Mutating an antibody Fv against an orphan protein from Psychromonas

The target is an orphan protein from Psychromonas, or possibly one domain of it: MKLSLEEHINMVLFQADLLNTCCVANEAHDEYQLIAEHLNSYIVCNDHTICEDMLEDILHMSLSLDDDELLSDYVSQTEFERVINDLKEHLITNFPK

The starting Fv, numbered sequentially along each chain: VH: QVQLVQSGAEVKKPGSSVKVSCKASGGTISLYVISWVRQAPGQGLEWMGWIFRLLDTTNYAQKFQGRVIITADESSNTAYMELNSLKSEDTAVYYCAKARPSSGGDSPGLTSDGFDIWGQGTMVTVSS VL: DIVLTQTPLSLPVSLGDQASISCRSSQSLVSFRGDNRLHWYLQKPGQSPKLLIYKASNRHSGVPDRFSGSGSGTDFTLKISRVEAEDLGVYFCSQNLHVRRSTFGAGTKLELK

A model of the two together, with the target as the first chain:
């Protein structure tokens, strides 16, 4: 089965569920679709290379944080790093330079 | 490298609108976060908003919400800032500025290291 | 809104002096990834602002090494080891902790005594 870059991204985000939406249990496969689309746009425009700042940007936009709120109040740093590493592995494996 | 060249000075009457342009050369404007920052005579810098065309996203400072419209046209490689219902207090130099990418290249990103390229500024004078 | 307070507002110096400018934030500027989202600019008379220091301590390309930034959290400092005539102007700090908004300090004018 051949997956697009966006589909790989969505699969990683869906499984990680960084925003604790319970999407896996609820079989809500489109919960991260917009986030996956935005990451795909970033990565493609960056020569298929992901930077941690890209994911951080998108999470800030999705959460619409107030000035007294921290991203760490909503997102695990351990899971964030795991998602970045998973995405980097998918890029190396499926979209080699 | 990347340059931002803005439209010329404008004199406007109260109640009218102004649209300032910001043309990029040496780069692709849709890949940048473009902010608009103004400076009234003898005053500091005031952030107005930004556009990130790659993600079709804009954000405006609360003070300007409802009066400012920031757009970008990929075909002309130009960003625009339109300010409506002008008052004398809107007399200022208006700057466009490009966010500095974290990678140091042409990579896109909202999480930037500040504004590394600024337009030359556009003086807008609002007087009767 | 995150408020940045710069001190002093005016800093008279002689050429060759060391100069120190403070920027204080109403809340911590440490991002999710541990970066301080605080930047420094110089605006010379009649010119656009120019980036000097990004993320508290990193010099932008082409900025002389007599400029250094330090601090974390809420308190930040820009230092100039030996002031030259080309360094005169207004220094601004800015923040973009929440990527949706930016704010600037009021500025510090570096001027000759």
């Amino acid at each position: 089965m051949k997956l697009s870059l966006e589909e790989h991204i969505n699969m990683v985000l869906f499984q990680a569920d960084l925003l604790n939406t319970c999407c896996v249990a609820n079989e809500a496969h489109d919960e991260y679709q917009l986030i996956a689309e935005h990451l795909n746009s970033y990565i493609v425009c960056n020569d298929h290379t992901i930077c941690e700042d890209m994911l951080e940007d998108i999470l800030h936009m999705s959460l619409s944080l107030d000035d007294d709120e921290l991203l760490s109040d909503y997102v695990s740093q351990t899971e964030f790093e795991r998602v970045i590493n998973d995405l980097k592995e998918h890029l190396i494996t499926n979209f080699p330079k | 490298q990347v340059q931002l060249v803005q439209s010329g000075a404008e004199v406007k009457k109260p109640g009218s609108s102004v649209k300032v342009s910001c043309k990029a050369s040496g780069g692709t404007i849709s890949l940048y976060v473009i902010s608009w920052v103004r400076q009234a005579p003898g005053q500091g810098l005031e952030w107005m908003g930004w556009i990130f065309r790659l993600l079709d996203t804009t954000n405006y400072a609360q003070k300007f919400q409802g009066r400012v419209i920031i757009t970008a046209d990929e075909s002309s490689n130009t960003a625009y800032m339109e300010l409506n219902s002008l008052k004398s207090e809107d007399t200022a130099v208006y700057y466009c500025a490009k966010a500095r990418p974290s990678s140091g290249g042409d990579s896109p990103g909202l999480t930037s290291d500040g504004f590394d390229i600024w337009g030359q500024g556009t003086m807008v004078t609002v007087s009767s | 809104d995150i408020v940045l307070t710069q001190t002093p507002l005016s800093l008279p110096v002689s050429l060759g002096d060391q100069a120190s400018i403070s920027c204080r934030s109403s809340q911590s500027l440490v991002s999710f990834r541990g970066d301080n989202r605080l930047h420094w600019y110089l605006q010379k008379p009649g010119q656009s602002p120019k980036l000097l220091i990004y993320k508290a301590s990193n010099r932008h390309s082409g900025v002389p090494d007599r400029f250094s930034g330090s601090g974390s959290g809420t308190d930040f400092t820009l230092k100039i080891s030996r002031v030259e005539a080309e360094d005169l102007g207004v220094y601004f700090c800015s923040q973009n902790l929440h990527v949706r908004r930016s704010t600037f300090g009021a500025g510090t004018k570096l001027e000759l005594k």

The structures and binding effects described here, however plausible, are computed predictions rather than measurements.

The first variant combines L:Phe32 to Leu with L:Asp35 to Asn, both in CDR-L1 (H: and L: mark the antibody's heavy and light chains; target residues have no prefix). L:Phe32 rests against a largely nonpolar patch formed by Leu71, Ser72, Val75, Gln77 and Phe80, while L:Asp35 lies near the like-charged Asp53. Under this variant, interaction with the target is predicted to be essentially unaffected. The leucine covers the same patch and adds backbone hydrogen bonds to Glu56 and Gln77, and the asparagine only grazes Asp53. The starting design remains the parent.

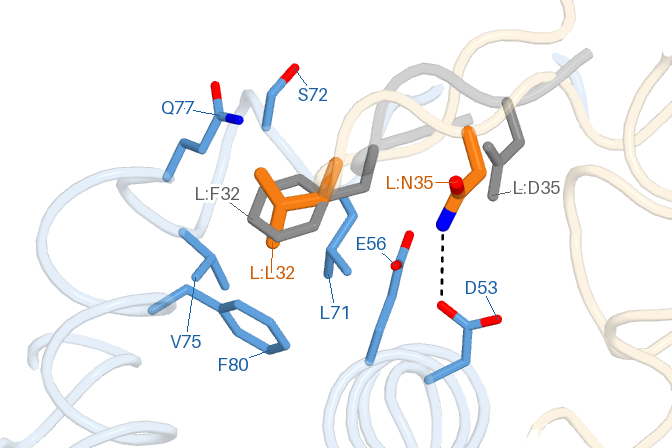
L:Phe32 to Leu and L:Asp35 to Asn beside Asp53, Glu56, Leu71, Val75 and Phe80, with old side chains gray, new ones orange and target residues blue. In every panel, a dashed line is a polar contact in that particular model; a bond that most other predictions lack is treated as absent in the text.

Next, L:Phe32 to Leu is made alone, replacing the ring on that patch with a branched aliphatic group. In this variant, predicted recognition of the target is poorer. The leucine keeps all the ring's partners and adds Glu56, though H:Leu31 in CDR-H1 loses touch with Cys45. The local contacts do not explain the loss, and the parent stands.

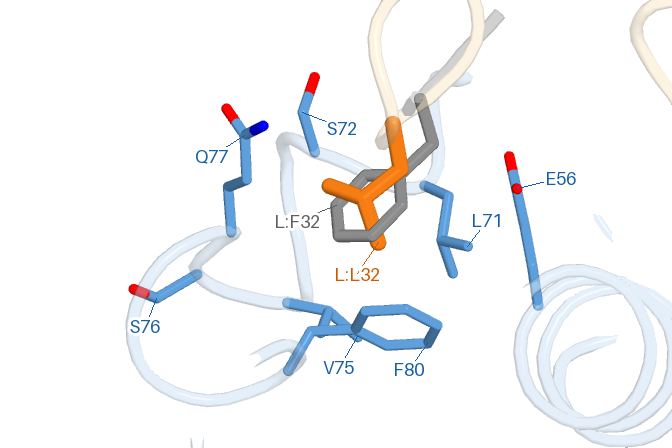
L:Phe32 to Leu among Glu56, Leu71, Val75, Gln77 and Phe80.

L:Asp35 to Asn on its own removes the negative charge beside Asp53 while keeping the side chain's shape. The modelled interaction between the target and this variant is about the same. The amide hardly meets Asp53, so the repulsion was probably mild and nothing useful takes its place. The mutation is not kept.

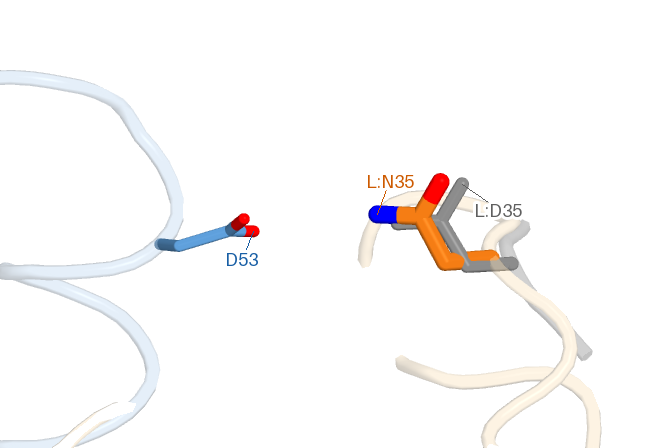
L:Asp35 to Asn next to Asp53.

L:Arg37, also in CDR-L1, forms a salt bridge with Glu56, and L:Arg37 to Lys preserves its charge. The prediction: a worse binder. The lysine finds no stable partner, and L:Arg33 pairs with Glu56 instead. Charge alone seems insufficient here, presumably because the bridge needs the reach and the broad hydrogen-bonding edge of the guanidinium group. The arginine stays.

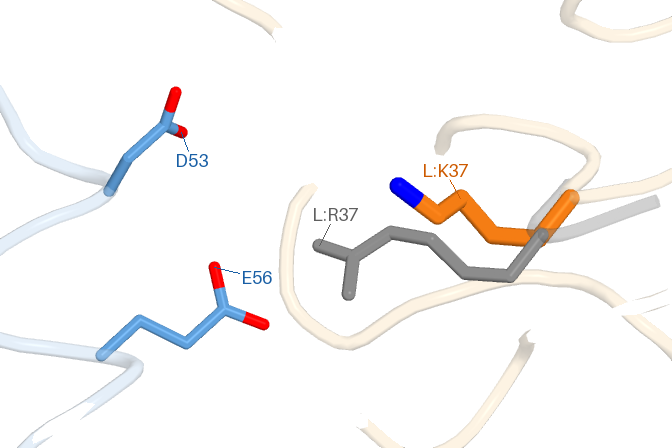
L:Arg37 to Lys with Asp53 and Glu56.

H:Ser102 to Gln, in CDR-H3, is paired with L:Val99 to Arg, in CDR-L3. The serine has no consistent contact in this parent, and the valine sits against His60. Computed for the pair: much weaker binding to the target. No reliable bound arrangement emerges, so there are no new contacts to read. A long, charged side chain may not fit where the compact valine meets His60, but either mutation could be responsible, and both are dropped.

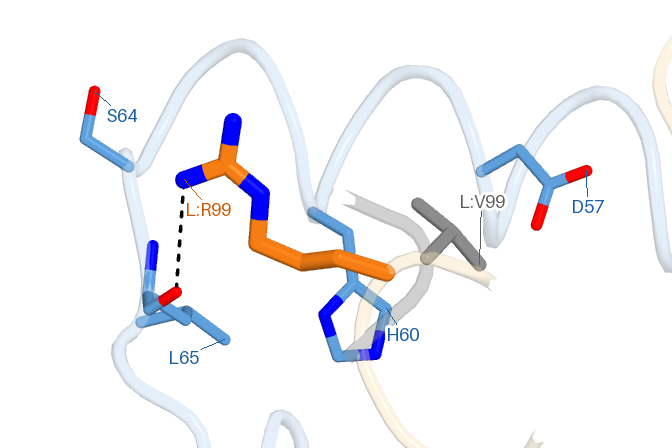
L:Val99 to Arg near Asp57, His60, Ser64 and Leu65.

L:Phe32 to His offers a smaller, polar ring to the patch around Leu71, Val75 and Phe80. For this mutant, predicted target binding is sharply diminished. The complex can no longer be modelled with confidence. The likely problem is that an imidazole gives up water against these greasy side chains and gets little hydrogen bonding in return. The parent is unchanged.

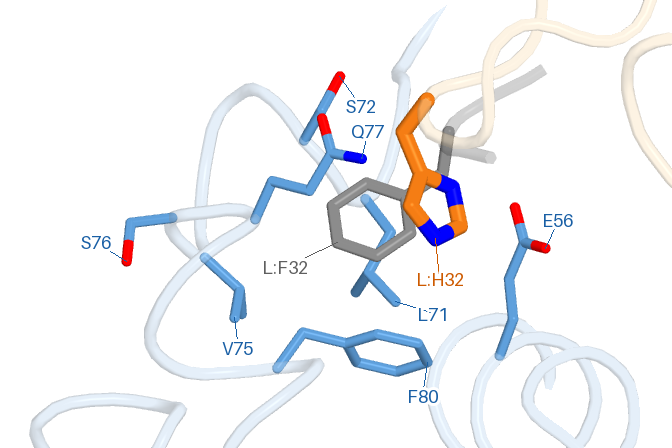
L:Phe32 to His facing Leu71, Val75, Gln77 and Phe80.

L:Ser31 to Tyr enlarges the neighbouring residue, which only brushes Glu56. Under this variant, interaction with the target is expected to be disfavoured. The tyrosine does reach Leu70 and Leu71, but L:Asp1 and L:Gln27 lose their hydrogen bonds to Asp67. The bulky ring may shift how the light chain sits, costing more than the added packing returns. It is not carried forward.

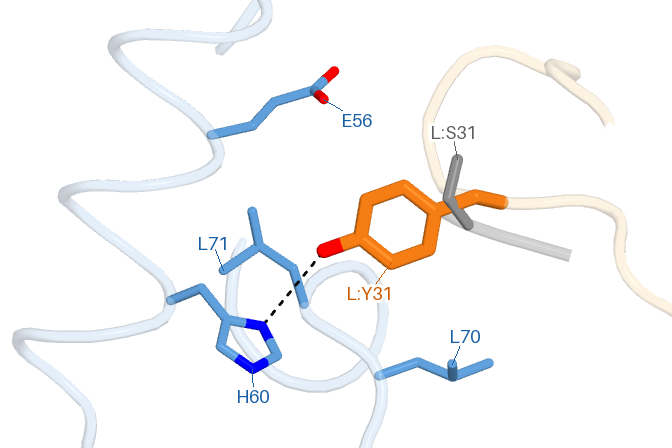
L:Ser31 to Tyr with Glu56, His60, Leu70 and Leu71.

L:His98 to Ser shortens a CDR-L3 residue that hydrogen-bonds to the backbone of Asp66 and Asp67 and lies against Asp67. In this variant, modelled recognition of the target is poorer. The serine makes only glancing contact with Leu65 and Asp67. It is probably too short to reach the backbone of this target loop, so the histidine is retained.

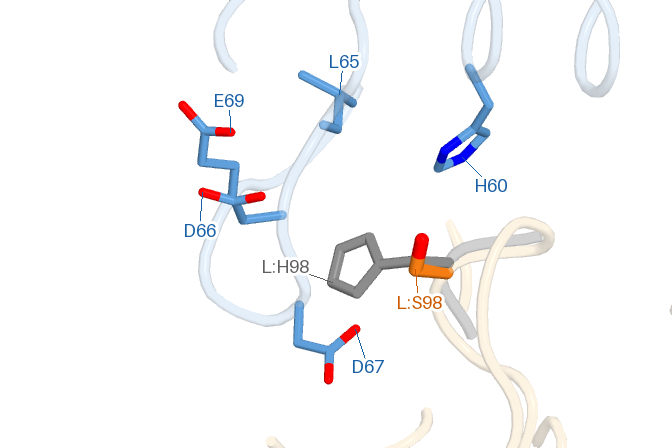
L:His98 to Ser beside Leu65, Asp66 and Asp67.

H:Thr111 to Asn comes together with L:Phe32 to Tyr. The threonine, in CDR-H3, makes only marginal contact with Asp57, and the phenylalanine occupies the nonpolar patch. The predicted interaction between the target and this variant suffers badly. There is no trustworthy model of the bound state. A hydroxyl pushed toward Val75 and Phe80 would fit the trouble seen with histidine, but the asparagine's share cannot be separated out. Neither is kept.

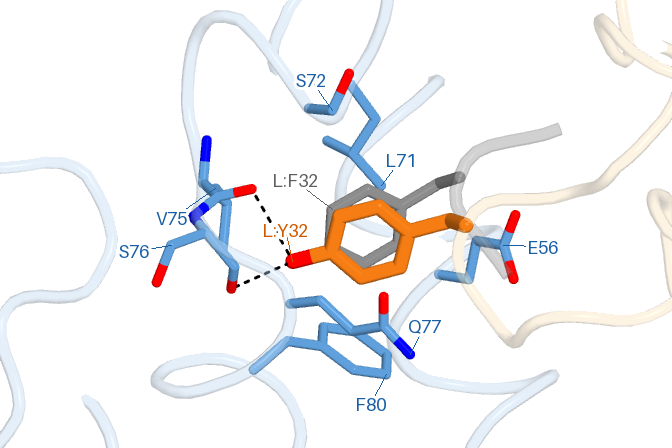
L:Phe32 to Tyr against Leu71, Val75, Gln77 and Phe80.

L:Phe32 to Leu is now combined with L:Arg33 to Ser. Beside the phenylalanine's patch, the arginine lies along Glu52 and Glu56 and forms a salt bridge with Asp53. The prediction: a better binder. The leucine keeps the patch, the serine stays against Glu52 and hydrogen-bonds to Glu56 through its side chain, and the backbones of both residues bond to Glu56. Elsewhere, H:Leu110 picks up Met54 and L:Leu97 picks up Leu70, although L:Asp1 and L:Gln27 again lose their bonds to Asp67.

Since the leucine alone was unfavourable, the serine makes the difference in this background. A small side chain probably lets CDR-L1 settle around Glu56, which seems to be worth more than the salt bridge given up. This double mutant becomes the parent.

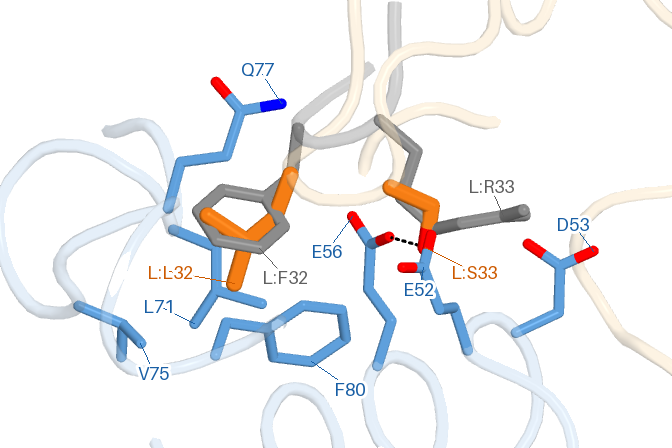
L:Phe32 to Leu and L:Arg33 to Ser with Glu52, Asp53, Glu56, Leu71 and Phe80.

H:Ser107 to Pro alters a CDR-H3 residue that just grazes Asn46 and directly precedes H:Pro108. Computed for this mutation: weaker binding to the target. The new proline makes an equally slight contact, with Cys45, so the contacts explain little. Two consecutive prolines may restrict the loop unhelpfully, and the serine stays.

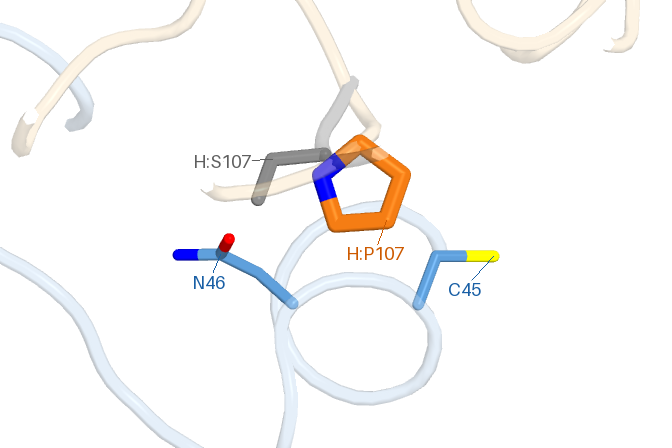
H:Ser107 to Pro near Cys45 and Asn46.

H:Ser103 to Asp is made along with L:Arg37 to Leu. The serine, in CDR-H3, is only lightly in touch with Asn46, whereas the arginine in this parent bridges to both Asp53 and Glu56. For this mutant, predicted target binding is diminished. Neither new side chain holds a contact. Losing the salt bridges is a likely cause, in keeping with the lysine result, though an extra negative charge facing an acidic target may also contribute. Both are discarded.

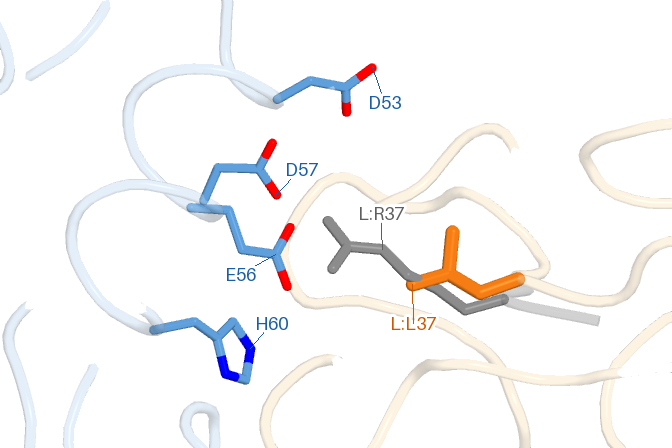
L:Arg37 to Leu with Asp53, Glu56, Asp57 and His60.

H:Ser102 to Asn and H:Ser107 to Gln put larger amides at two CDR-H3 positions near Asn46. The first serine now hydrogen-bonds to that residue, and the second skims it. Under this variant, interaction with the target is predicted to be strongly disfavoured. The asparagine lies against Cys51 and Asp53 instead, and the glutamine has no lasting partner. H:Pro108 also loses its packing on Tyr42, and H:Leu110 loses Met54. The loop appears to be displaced, though by which mutation is unclear. The parent stands.

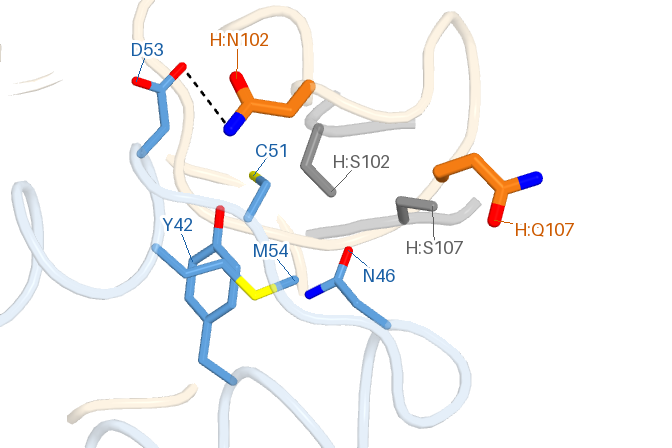
H:Ser102 to Asn and H:Ser107 to Gln around Tyr42, Asn46, Cys51 and Asp53.

H:Ser112 to Thr adds one methyl group to a CDR-H3 residue resting on Asp53. In this variant, predicted recognition of the target is far poorer. The threonine keeps that contact and even gains a hydrogen bond to Asp53. However, H:Pro108 trades its packing on Tyr42 and Asn46 for a backbone hydrogen bond, and L:His98 loses its bond to Asp66. The branched side chain may disturb the loop's shape, so a local gain is a poor guide to the whole interface. The serine is retained.

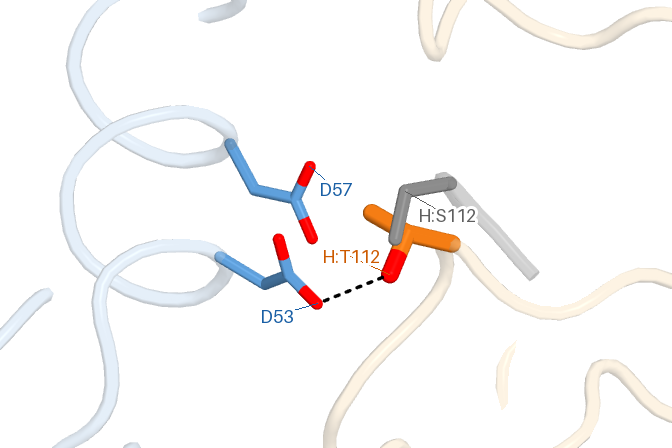
H:Ser112 to Thr beside Asp53 and Asp57.

L:Leu32 to Phe restores the original ring, now next to L:Ser33, where the leucine covers the nonpolar patch and bonds through its backbone to Glu56. The modelled interaction between the target and this variant suffers. The phenylalanine makes the same set of contacts, but some heavy-chain packing is lost, including H:Leu110 on Met54. The preference at L:32 thus depends on its neighbour: phenylalanine does better beside arginine, leucine beside serine. Perhaps the ring fits less well once the loop is tied to Glu56 by the serine. The leucine stays.

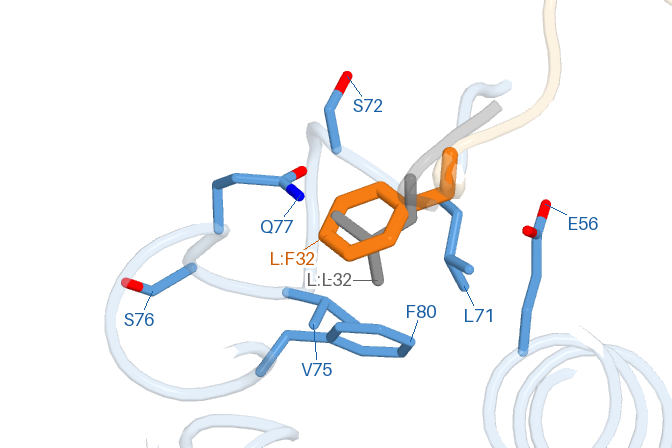
L:Leu32 to Phe among Glu56, Leu71, Val75, Gln77 and Phe80.

H:Thr111 to Pro replaces a residue that, in this parent, hydrogen-bonds to Asp57 through both backbone and side chain. The prediction: a better binder. The proline gives up those bonds and lies against Asp57 and Met61, while H:Ser102 gains a hydrogen bond to Tyr42 and H:Asp113 no longer sits close to the like-charged Asp53. Asp57 still has a hydrogen-bonding partner in H:Ser112. The ring probably supplies nonpolar contact with the methionine and steadies CDR-H3 in a suitable shape. This mutation is kept.

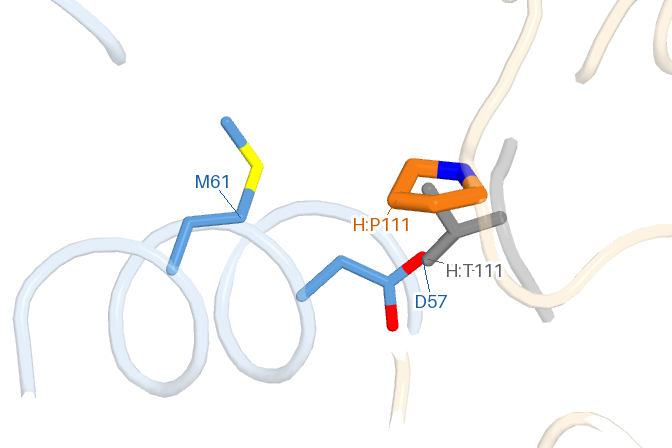
H:Thr111 to Pro against Asp57 and Met61.

The best design overall carries L:Phe32 to Leu, L:Arg33 to Ser and H:Thr111 to Pro. It has a confidently modelled interface and is predicted to bind far better than the starting Fv.

Its sequence is: VH: QVQLVQSGAEVKKPGSSVKVSCKASGGTISLYVISWVRQAPGQGLEWMGWIFRLLDTTNYAQKFQGRVIITADESSNTAYMELNSLKSEDTAVYYCAKARPSSGGDSPGLPSDGFDIWGQGTMVTVSS VL: DIVLTQTPLSLPVSLGDQASISCRSSQSLVSLSGDNRLHWYLQKPGQSPKLLIYKASNRHSGVPDRFSGSGSGTDFTLKISRVEAEDLGVYFCSQNLHVRRSTFGAGTKLELK

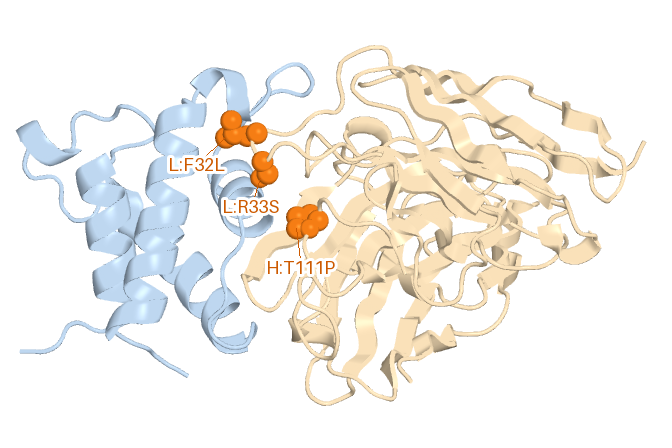
The whole final complex, with the target pale blue, the antibody pale orange and the side chains that differ from the start as orange spheres.

Against this target, the predictions favour a nonpolar side chain at L:32 for the patch around Leu71, Val75 and Phe80, best supplied by leucine with a small hydrogen-bonding serine at L:33. They favour arginine at L:37 for the acidic row of Asp53, Glu56 and Asp57, and histidine at L:98 for the backbone around Asp66. L:Val99 meets His60, and L:Arg101, never mutated, pairs with Asp67. On the heavy chain, the favoured arrangement has proline at H:111 against Met61 and serine at H:112 by Asp57, with H:Pro108, H:Leu110 and the hydrophobic CDR-H2 residues covering the helical surface around Tyr42.

The predictions argue against polar rings at L:32, bulk at L:31, giving up the side chains at L:37 or L:98, and enlarging the CDR-H3 serines, although several of those changes were tried only in pairs. Acidic as this surface is, the models reward a close fit to particular carboxylates and nonpolar patches more than positive charge as such.